Target, an FeS cluster biogenesis domain-containing protein from Bacillaceae: MKVHFTELAKDQLDSYYNEHQQQAGLQLLYDTDGCGCSVDGVFILTIQDEQEHVDMELSSNYRPVGIESRHAVFLDEEMTVDFLPKYQTFMLKSDQQIINPRMRFVSRRENDGEET

Starting antibody Fv, with heavy (HC) and light (LC) chains each numbered sequentially: VH: QVQLPESGPRLVKPSETLSLTCSVSGESIDYEDYSWTWIRQHPGKGLEWIGNINNLGFKYYSPSLKTRLTISIDTSKNQFYLRLNSATAADTAVYYCARINFISDDDTVNIFLMDVWGQGTTVTVSS VL: DIVMTQSPLSLPVTPGEPASISCRSSQSLVDSNGNNLLDWYLQKPGQSPQLLIYLVSNRFSGVPDRFSGSGSGTYFTLKISRVEAEDVGVYYCMQDYDDLPTFGQGTKVEIK

A model of the two together, with the target as the first chain:
Amino acid sequence: MKVHFTELAKDQLDSYYNEHQQQAGLQLLYDTDGCGCSVDGVFILTIQDEQEHVDMELSSNYRPVGIESRHAVFLDEEMTVDFLPKYQTFMLKSDQQIINPRMRFVSRRENDGEET
Amino acid sequence: QVQLPESGPRLVKPSETLSLTCSVSGESIDYEDYSWTWIRQHPGKGLEWIGNINNLGFKYYSPSLKTRLTISIDTSKNQFYLRLNSATAADTAVYYCARINFISDDDTVNIFLMDVWGQGTTVTVSS
Amino acid sequence: DIVMTQSPLSLPVTPGEPASISCRSSQSLVDSNGNNLLDWYLQKPGQSPQLLIYLVSNRFSGVPDRFSGSGSGTYFTLKISRVEAEDVGVYYCMQDYDDLPTFGQGTKVEIK
Repeated sequence: MKVHFTELAKDQLDSYYNEHQQQAGLQLLYDTDGCGCSVDGVFILTIQDEQEHVDMELSSNYRPVGIESRHAVFLDEEMTVDFLPKYQTFMLKSDQQIINPRMRFVSRRENDGEET
Repeated sequence: QVQLPESGPRLVKPSETLSLTCSVSGESIDYEDYSWTWIRQHPGKGLEWIGNINNLGFKYYSPSLKTRLTISIDTSKNQFYLRLNSATAADTAVYYCARINFISDDDTVNIFLMDVWGQGTTVTVSS
Repeated sequence: DIVMTQSPLSLPVTPGEPASISCRSSQSLVDSNGNNLLDWYLQKPGQSPQLLIYLVSNRFSGVPDRFSGSGSGTYFTLKISRVEAEDVGVYYCMQDYDDLPTFGQGTKVEIK
């Protein structure tokens, strides 16, 4: 399972990493907090931290990218993370579909701000 | 009522840095569905889009200004900033900040609206 | 850059009469979903610009129904069915099709 970051996506993430002195890898996190059911979640892009239960690593042309393996069913074998400058947002897509046309980047999950 | 007053020096000498602040009131700038932009209006001319920034510091600059331009954000002060290095007389303009609102009726459609504007501040670049 | 060309650049009107402003883009503004990414702004005298119409024909909140937009592809029109004194100002079309939004040069509507 592979994820390709476009040059625009890498440039924006590099700027964020440098400004905030981040070193950790990335995670595609399946967020269900807004819907309350497991099939209606959306993927967000976030920075891995020690509290995340990442058990699967994707092949990446950028930084290490982790997921929870139980969510792989919602993804495709080859994916792209793009950045849309006009909308100031990331996009997760494959040749088969757009997985998330407005993928948020979250430096912490809503409930993670107090743990580390 | 959301307001976006612009502030900064109204006179800038050539080769110096033009620096402006947009102070957002009536809402938090730390919100994922908005971005914040600078636009300028040259004397006797139309509008020119300069660049934008979101709450996480992701940014995009007009290619014509990119090499001289820095846009930054401070969510703790509810402000975002414009810095334009090596000012020339061609940079004389009224500068506006504005909110970009992204609206979608469907997950595949993004609508780009500059729906709230500041009052504008005139910056003159001259000796 | 997508070049936006407005016509006319100056439009003297008599109150109560209709007005029409055209906008032409150097390339198609149709996205992959069939939407035309063309908006209209109005700058009244002494004020900052305000959003008037988005996606060709949708009136923004608070915009009177005497304003209407039409067009597709590379050619778009803003119409005012009956001009009122408060409608004076400079009208700008804008494309948000590509990463760099660009404006027309403006149409100044004024009472003759």

All structures and binding outcomes here are computational predictions, and none has been measured.

## Design 1: LC D99T

LC Asp99, in CDR-L3, rests against target Pro85. With threonine there, the modelled interface is essentially unchanged, and the starting design remains the incumbent. Thr99 keeps the same contact, so the negative charge appears unnecessary.

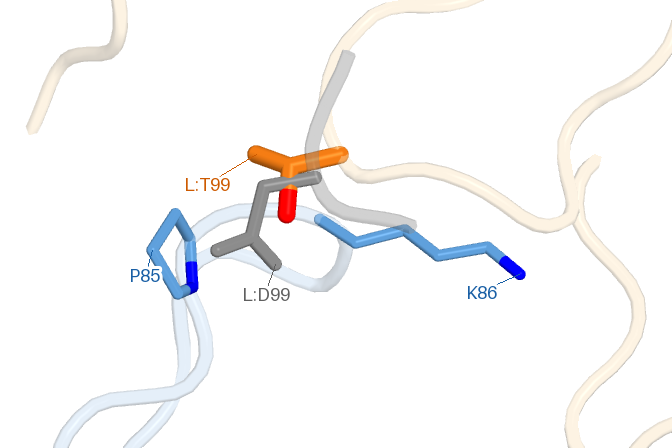
LC D99T near Pro85 and Lys86, with the old side chain gray, the new one orange and target residues blue. Here and below, any dashes link polar atoms that lie close in one sampled model; some don't hold up in repeat predictions, and the text doesn't count them.

## Design 2: LC N33D

LC Asn33, in CDR-L1, has no persistent contact with the target. The calculation favors aspartate, and this design becomes the incumbent. Asp33 makes no lasting contact either. Longer-range attraction to the target's basic residues is possible, but direct contacts do not explain the gain.

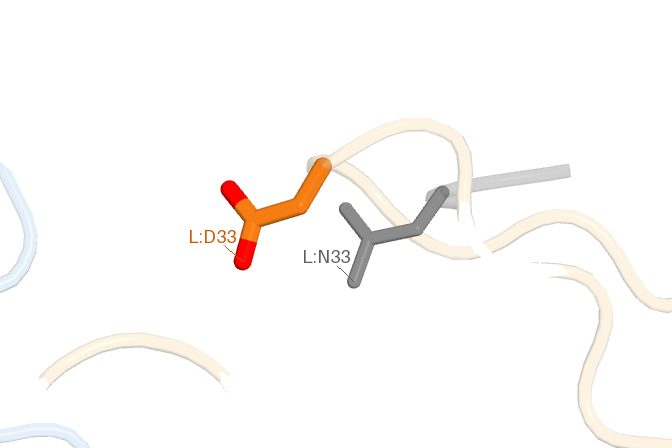
LC N33D, with no target residue near enough to draw.

## Design 3: HC E32M, LC P101Y

HC Glu32, in CDR-H1, forms a salt bridge with target Arg104, while LC Pro101, in CDR-L3, has no regular target partner. The modelled interface deteriorates, and both mutations are dropped.

Met32 lies against Arg104 and hydrogen-bonds through its backbone to target Arg102, which also gains a salt bridge from HC Asp33. LC Tyr101 reaches target Lys86. However, the Arg104 salt bridge disappears, as do backbone hydrogen bonds to target Tyr87 and Gln88. These losses may outweigh the gains.

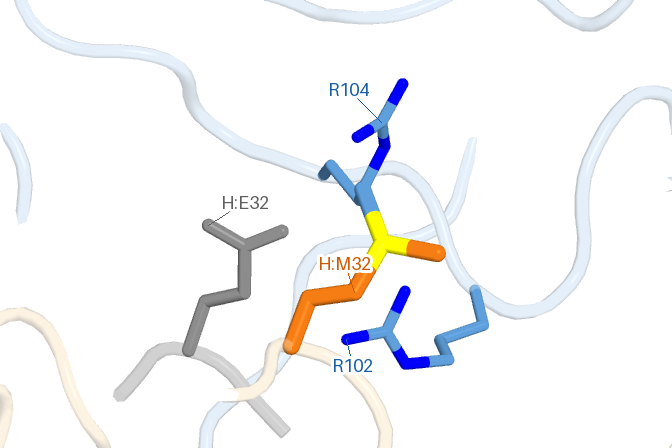
HC E32M beside target Arg102 and Arg104.

## Design 4: HC L56F, HC N110D

HC Leu56, in CDR-H2, packs against target Phe105. HC Asn110, in CDR-H3, contacts and hydrogen-bonds to target Tyr87 and Arg102. The modelled interface improves, and both mutations enter the incumbent.

Phe56 spans target Tyr16 as well as Phe105, and HC Lys59 gains a hydrogen bond to target Ser15. Asp110 loses the backbone bond to Tyr87 but forms a salt bridge with Arg102. Added aromatic packing or charge pairing could each account for the gain.

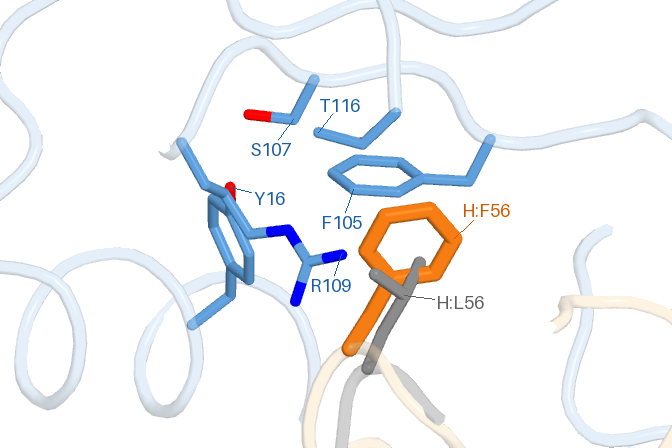
HC L56F near target Tyr16, Phe105 and Arg109.

## Design 5: HC I53T, HC F58I, LC D96V

In CDR-H2, HC Ile53 grazes target Gln88, while HC Phe58 nestles among target Gln12, Phe83, Phe90 and Phe105 and bonds through its backbone to Gln88. LC Asp96, in CDR-L3, holds target Lys86 by a salt bridge and a backbone hydrogen bond. This combination is strongly disfavored by the calculation and is discarded.

Thr53 remains peripheral, Ile58 no longer reaches Gln12 or Phe90, and Val96 keeps only the backbone bond. A poorly filled aromatic pocket and the lost charge pair are both plausible causes.

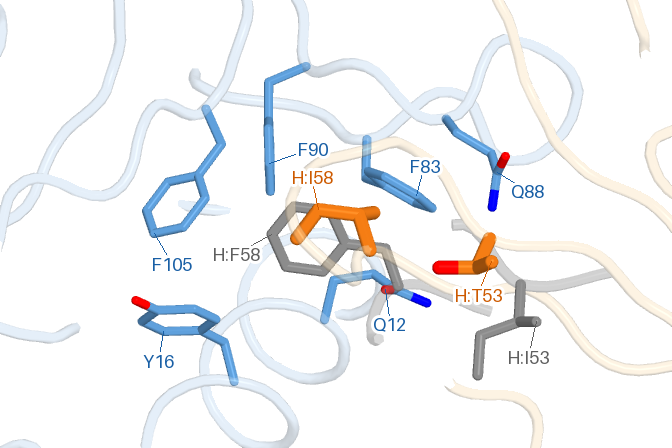
HC F58I and I53T with target Gln12, Phe83, Gln88, Phe90 and Phe105.

## Design 6: HC F58V, HC D110Y

HC Phe58 occupies the aromatic pocket, and HC Asp110 pairs with target Arg102. The modelled interface deteriorates sharply, so the incumbent stands. No reliable binding geometry emerges. Valine may be too small for the pocket, and tyrosine cannot supply the salt bridge.

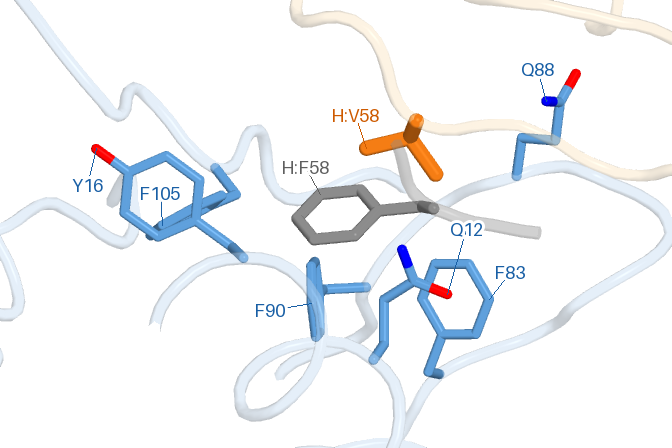
HC F58V among target Phe83, Phe90 and Phe105.

## Design 7: HC F58Y

This mutation adds only a hydroxyl to the HC ring that packs against target Phe83, Phe90 and Phe105. The calculation strongly disfavors it, and Phe58 stays. The complex can no longer be placed with confidence, suggesting a snug, nonpolar pocket that cannot accommodate the extra polar group.

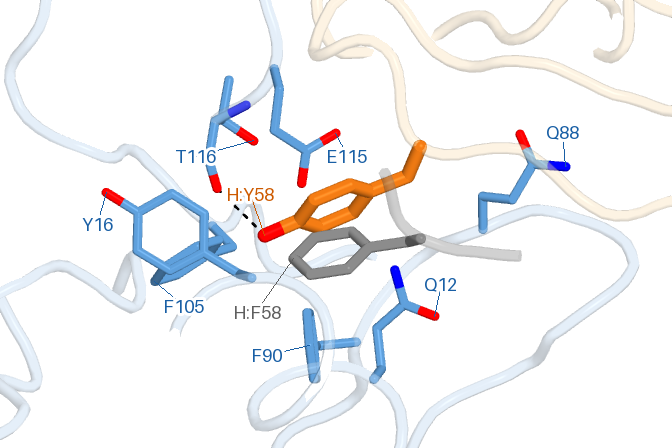
HC F58Y near target Gln12, Tyr16, Phe90 and Phe105.

## Design 8: HC T108G, HC F112A, LC L37F

In CDR-H3, HC Thr108 makes no sustained target contact and HC Phe112 lies against target Lys86. LC Leu37, in CDR-L1, only brushes that lysine. The modelled interface improves, and all three mutations pass into the incumbent.

Ala112 largely withdraws from Lys86 as LC Phe37 takes over the packing. Gly108 stays off the target, but HC Asp110 gains a backbone hydrogen bond to target Tyr87. Supplying the ring from the light chain may let CDR-H3 settle better, though no single mutation can be credited.

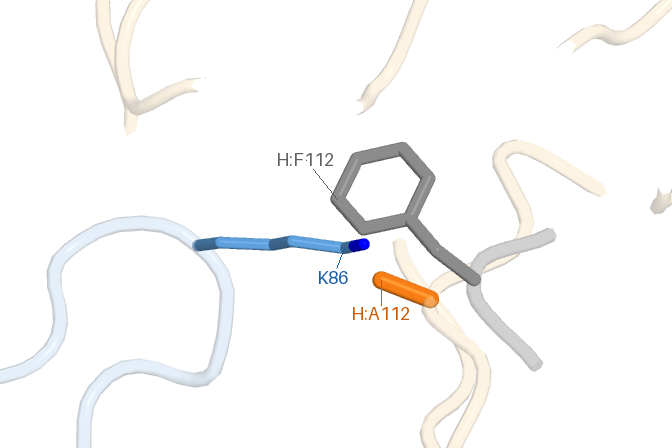
HC F112A beside target Lys86.

## Design 9: HC F102L, HC D106E, LC N58K

HC Phe102, in CDR-H3, packs against target Tyr87. HC Asp106 in the same loop and LC Asn58 in CDR-L2 lack stable target contacts. The calculation shows no clear preference, and the incumbent is retained.

Leu102 still meets Tyr87, while Glu106 and Lys58 remain unengaged. Hydrogen bonds from HC Ser35 and Phe58 to target Gln88 vanish, perhaps offset by a new one from HC Asn52 to the target Pro85 backbone.

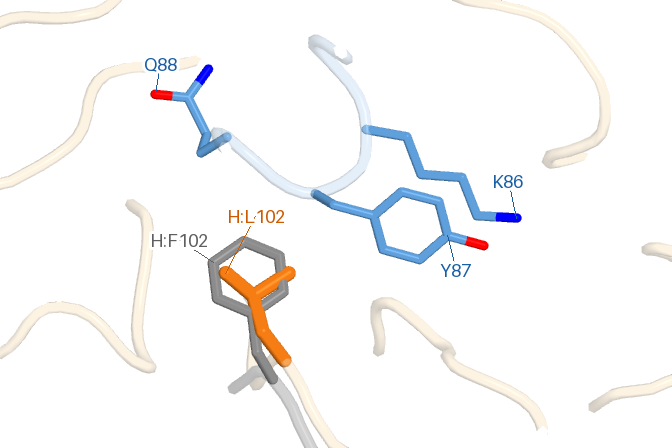
HC F102L near target Lys86, Tyr87 and Gln88.

## Design 10: HC F58Y, LC F37W, LC D99I

The original residues pack against the target's aromatic pocket, Lys86 and Pro85, respectively. The modelled interface deteriorates severely, and none of the mutations is kept. The predicted placement is too uncertain to assign contacts. F58Y did this alone, so little can be learned about the LC mutations.

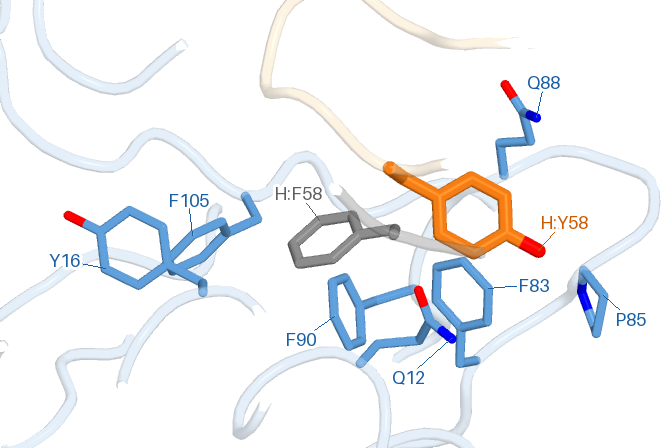
HC F58Y with target Phe83, Pro85, Phe90 and Phe105.

## Design 11: HC F102L

The HC ring against target Tyr87 is now replaced on its own. The modelled interface holds level, and the incumbent keeps Phe102. Leucine preserves the packing, with the same hydrogen-bond exchange as in design 9. An aliphatic side chain seems sufficient here.

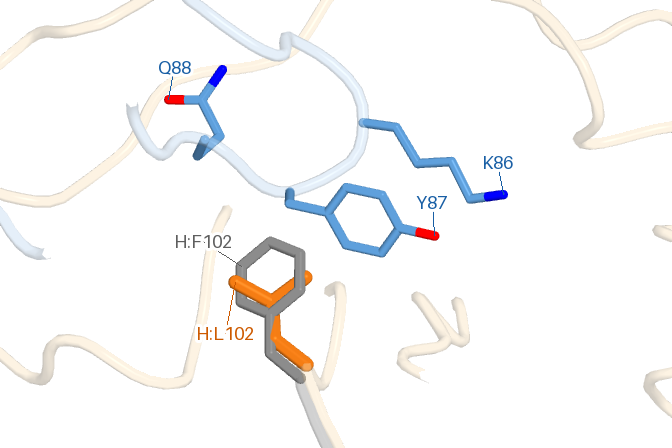
HC F102L alongside target Tyr87 and its neighbors Lys86 and Gln88.

## Design 12: HC F102L, LC V56A, LC N58K

HC Phe102 contacts target Tyr87, whereas LC Val56 and Asn58, both in CDR-L2, make no consistent contact. The design is neither favored nor disfavored, leaving the incumbent in place. Leu102 again covers Tyr87, and the new LC residues stay off the target, which probably explains their small effect.

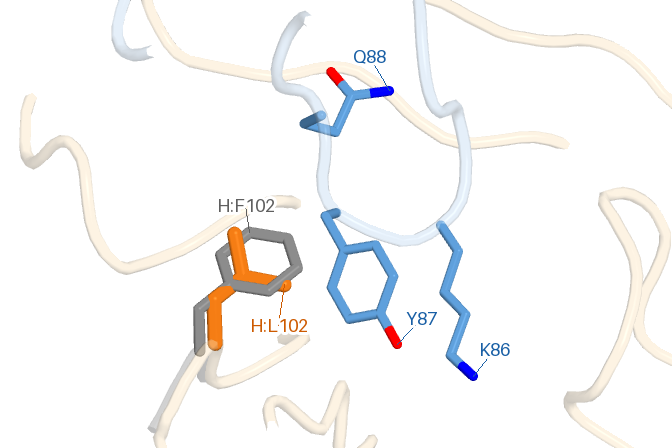
HC F102L next to target Lys86, Tyr87 and Gln88.

## Design 13: HC I53V, HC G57K, HC I111V

All three HC residues touch the target lightly: Ile53 at Gln88, Gly57 at the helix bearing Gln12, Ser15 and Glu19, and Ile111 at Tyr87. The calculation disfavors the design, and it is set aside.

The valines remain marginal, while Lys57 packs against Glu19 and gains a backbone hydrogen bond to Ser15. These contacts do not explain the decline. Losing glycine might strain CDR-H2, or the smaller valines might support their loops less well.

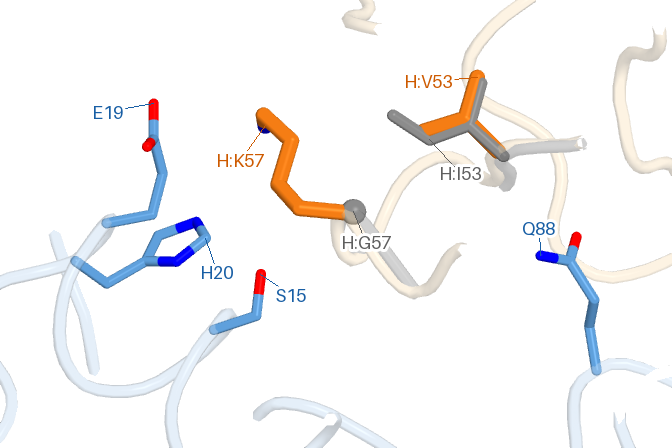
HC G57K and I53V with target Ser15, Glu19, His20 and Gln88.

## Design 14: HC N52P, HC I53A, HC F58H

HC Asn52 hydrogen-bonds to target Gln88, Ile53 skims it, and Phe58 fills the aromatic pocket. A large deterioration of the modelled interface follows, and the incumbent is unchanged. No dependable complex is predicted. Proline removes the bonding amide and histidine brings polarity into the pocket, so either could be responsible.

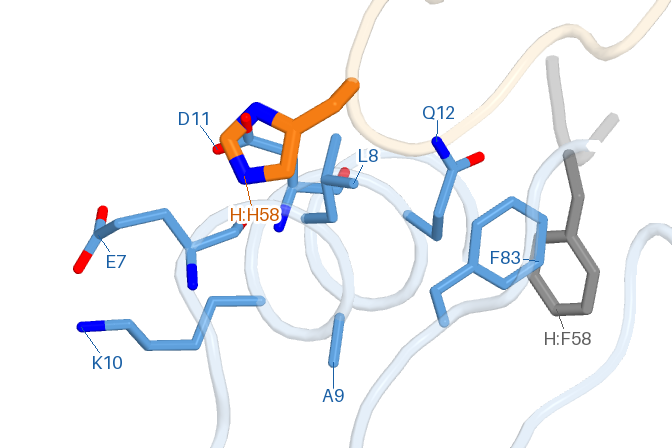
HC F58H overlaid on the incumbent's pose, near target Leu8, Gln12 and Phe83.

## Design 15: HC F56L

HC Phe56, which touches target Tyr16 and Phe105, reverts to leucine. The modelled interface is about the same, and Phe56 is retained. Leu56 keeps only Phe105, while LC Asp96 regains a salt bridge to target Lys86. The Tyr16 contact looks dispensable, hinting that N110D mattered more in design 4, although the background has since changed.

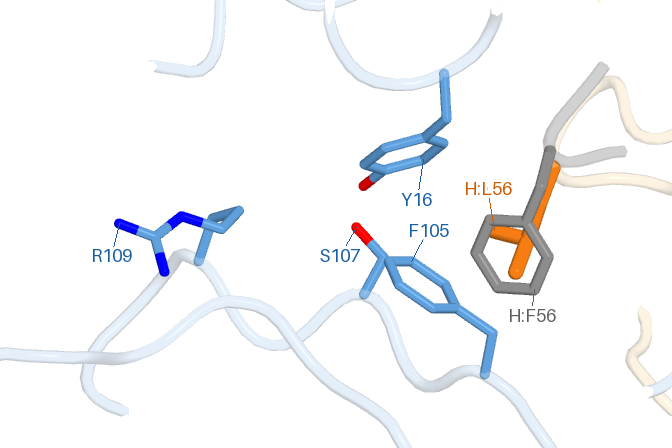
HC F56L near target Tyr16 and Phe105.

## Design 16: HC F56H, HC F102L, HC I111L

HC Phe56 lies against target Tyr16 and Phe105, while HC Phe102 packs against target Tyr87 and Ile111 grazes it. The calculation finds little difference, so nothing is carried forward. His56 gives up Tyr16 but packs against Phe105 and hydrogen-bonds to its backbone. Both leucines preserve their predecessors' contacts. Position 56 apparently tolerates some polarity while Phe105 stays covered.

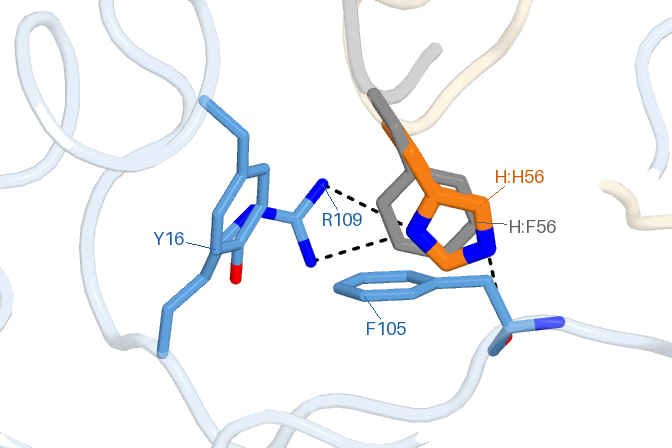
HC F56H with target Tyr16, Phe105 and Arg109.

## Design 17: HC F58P, HC K59Y

Next to HC Phe58 in its pocket, HC Lys59 hydrogen-bonds to target Gln12 and Ser15 and forms a salt bridge with Glu19. The pair of mutations is heavily disfavored and is not adopted. The model yields no trustworthy docking arrangement. Proline probably leaves the pocket unfilled and constrains the backbone, while tyrosine removes the charge facing Glu19.

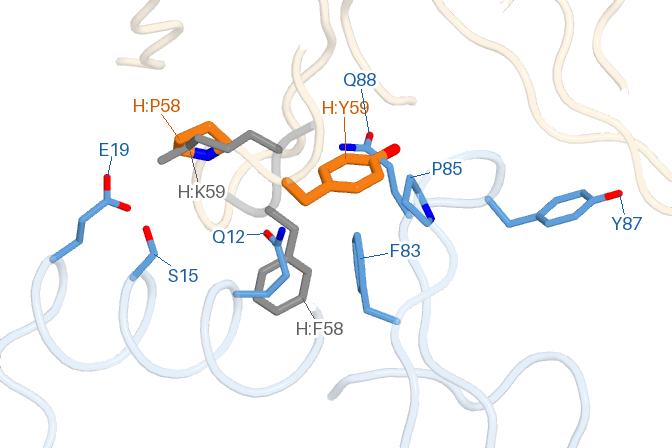
HC F58P and K59Y overlaid on the incumbent's pose, with target Gln12, Ser15, Glu19 and Phe83.

## What the predictions favor

The best overall is design 8, carrying HC L56F, T108G, N110D and F112A with LC N33D and L37F. Its modelled interface is confident and greatly improved over the start.

Final sequence: VH: QVQLPESGPRLVKPSETLSLTCSVSGESIDYEDYSWTWIRQHPGKGLEWIGNINNFGFKYYSPSLKTRLTISIDTSKNQFYLRLNSATAADTAVYYCARINFISDDDGVDIALMDVWGQGTTVTVSS VL: DIVMTQSPLSLPVTPGEPASISCRSSQSLVDSDGNNFLDWYLQKPGQSPQLLIYLVSNRFSGVPDRFSGSGSGTYFTLKISRVEAEDVGVYYCMQDYDDLPTFGQGTKVEIK

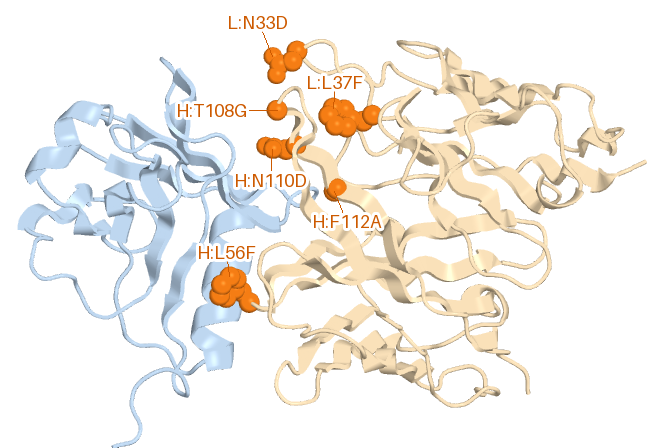
The final complex, with the target pale blue, the binder pale orange and mutated side chains as orange spheres.

Above all, the predictions favor phenylalanine at HC 58, against target Phe83, Phe90 and Phe105. Every design replacing it is strongly disfavored, though only tyrosine is tested alone.

Around that pocket, the favored design pairs opposite charges: HC Asp30 with target Arg109, HC Glu32 with Arg104, HC Asp110 with Arg102, and HC Lys59 with Glu19. The target's 85–88 loop takes hydrogen bonds from HC Ser35 and Asn52 at Gln88, and LC Asp96 and Phe37 flank its Lys86. That ring is favored in combination with a small HC Ala112 and Gly108, and LC Asp33 helps without direct contact.

There is more freedom at HC 56 (Phe, Leu or His), HC 102 (Phe or Leu) and LC 99 (Asp or Thr). The calculations argue against smaller or more polar residues at HC 58 and, less conclusively, against removing the charge pairs or replacing HC Gly57.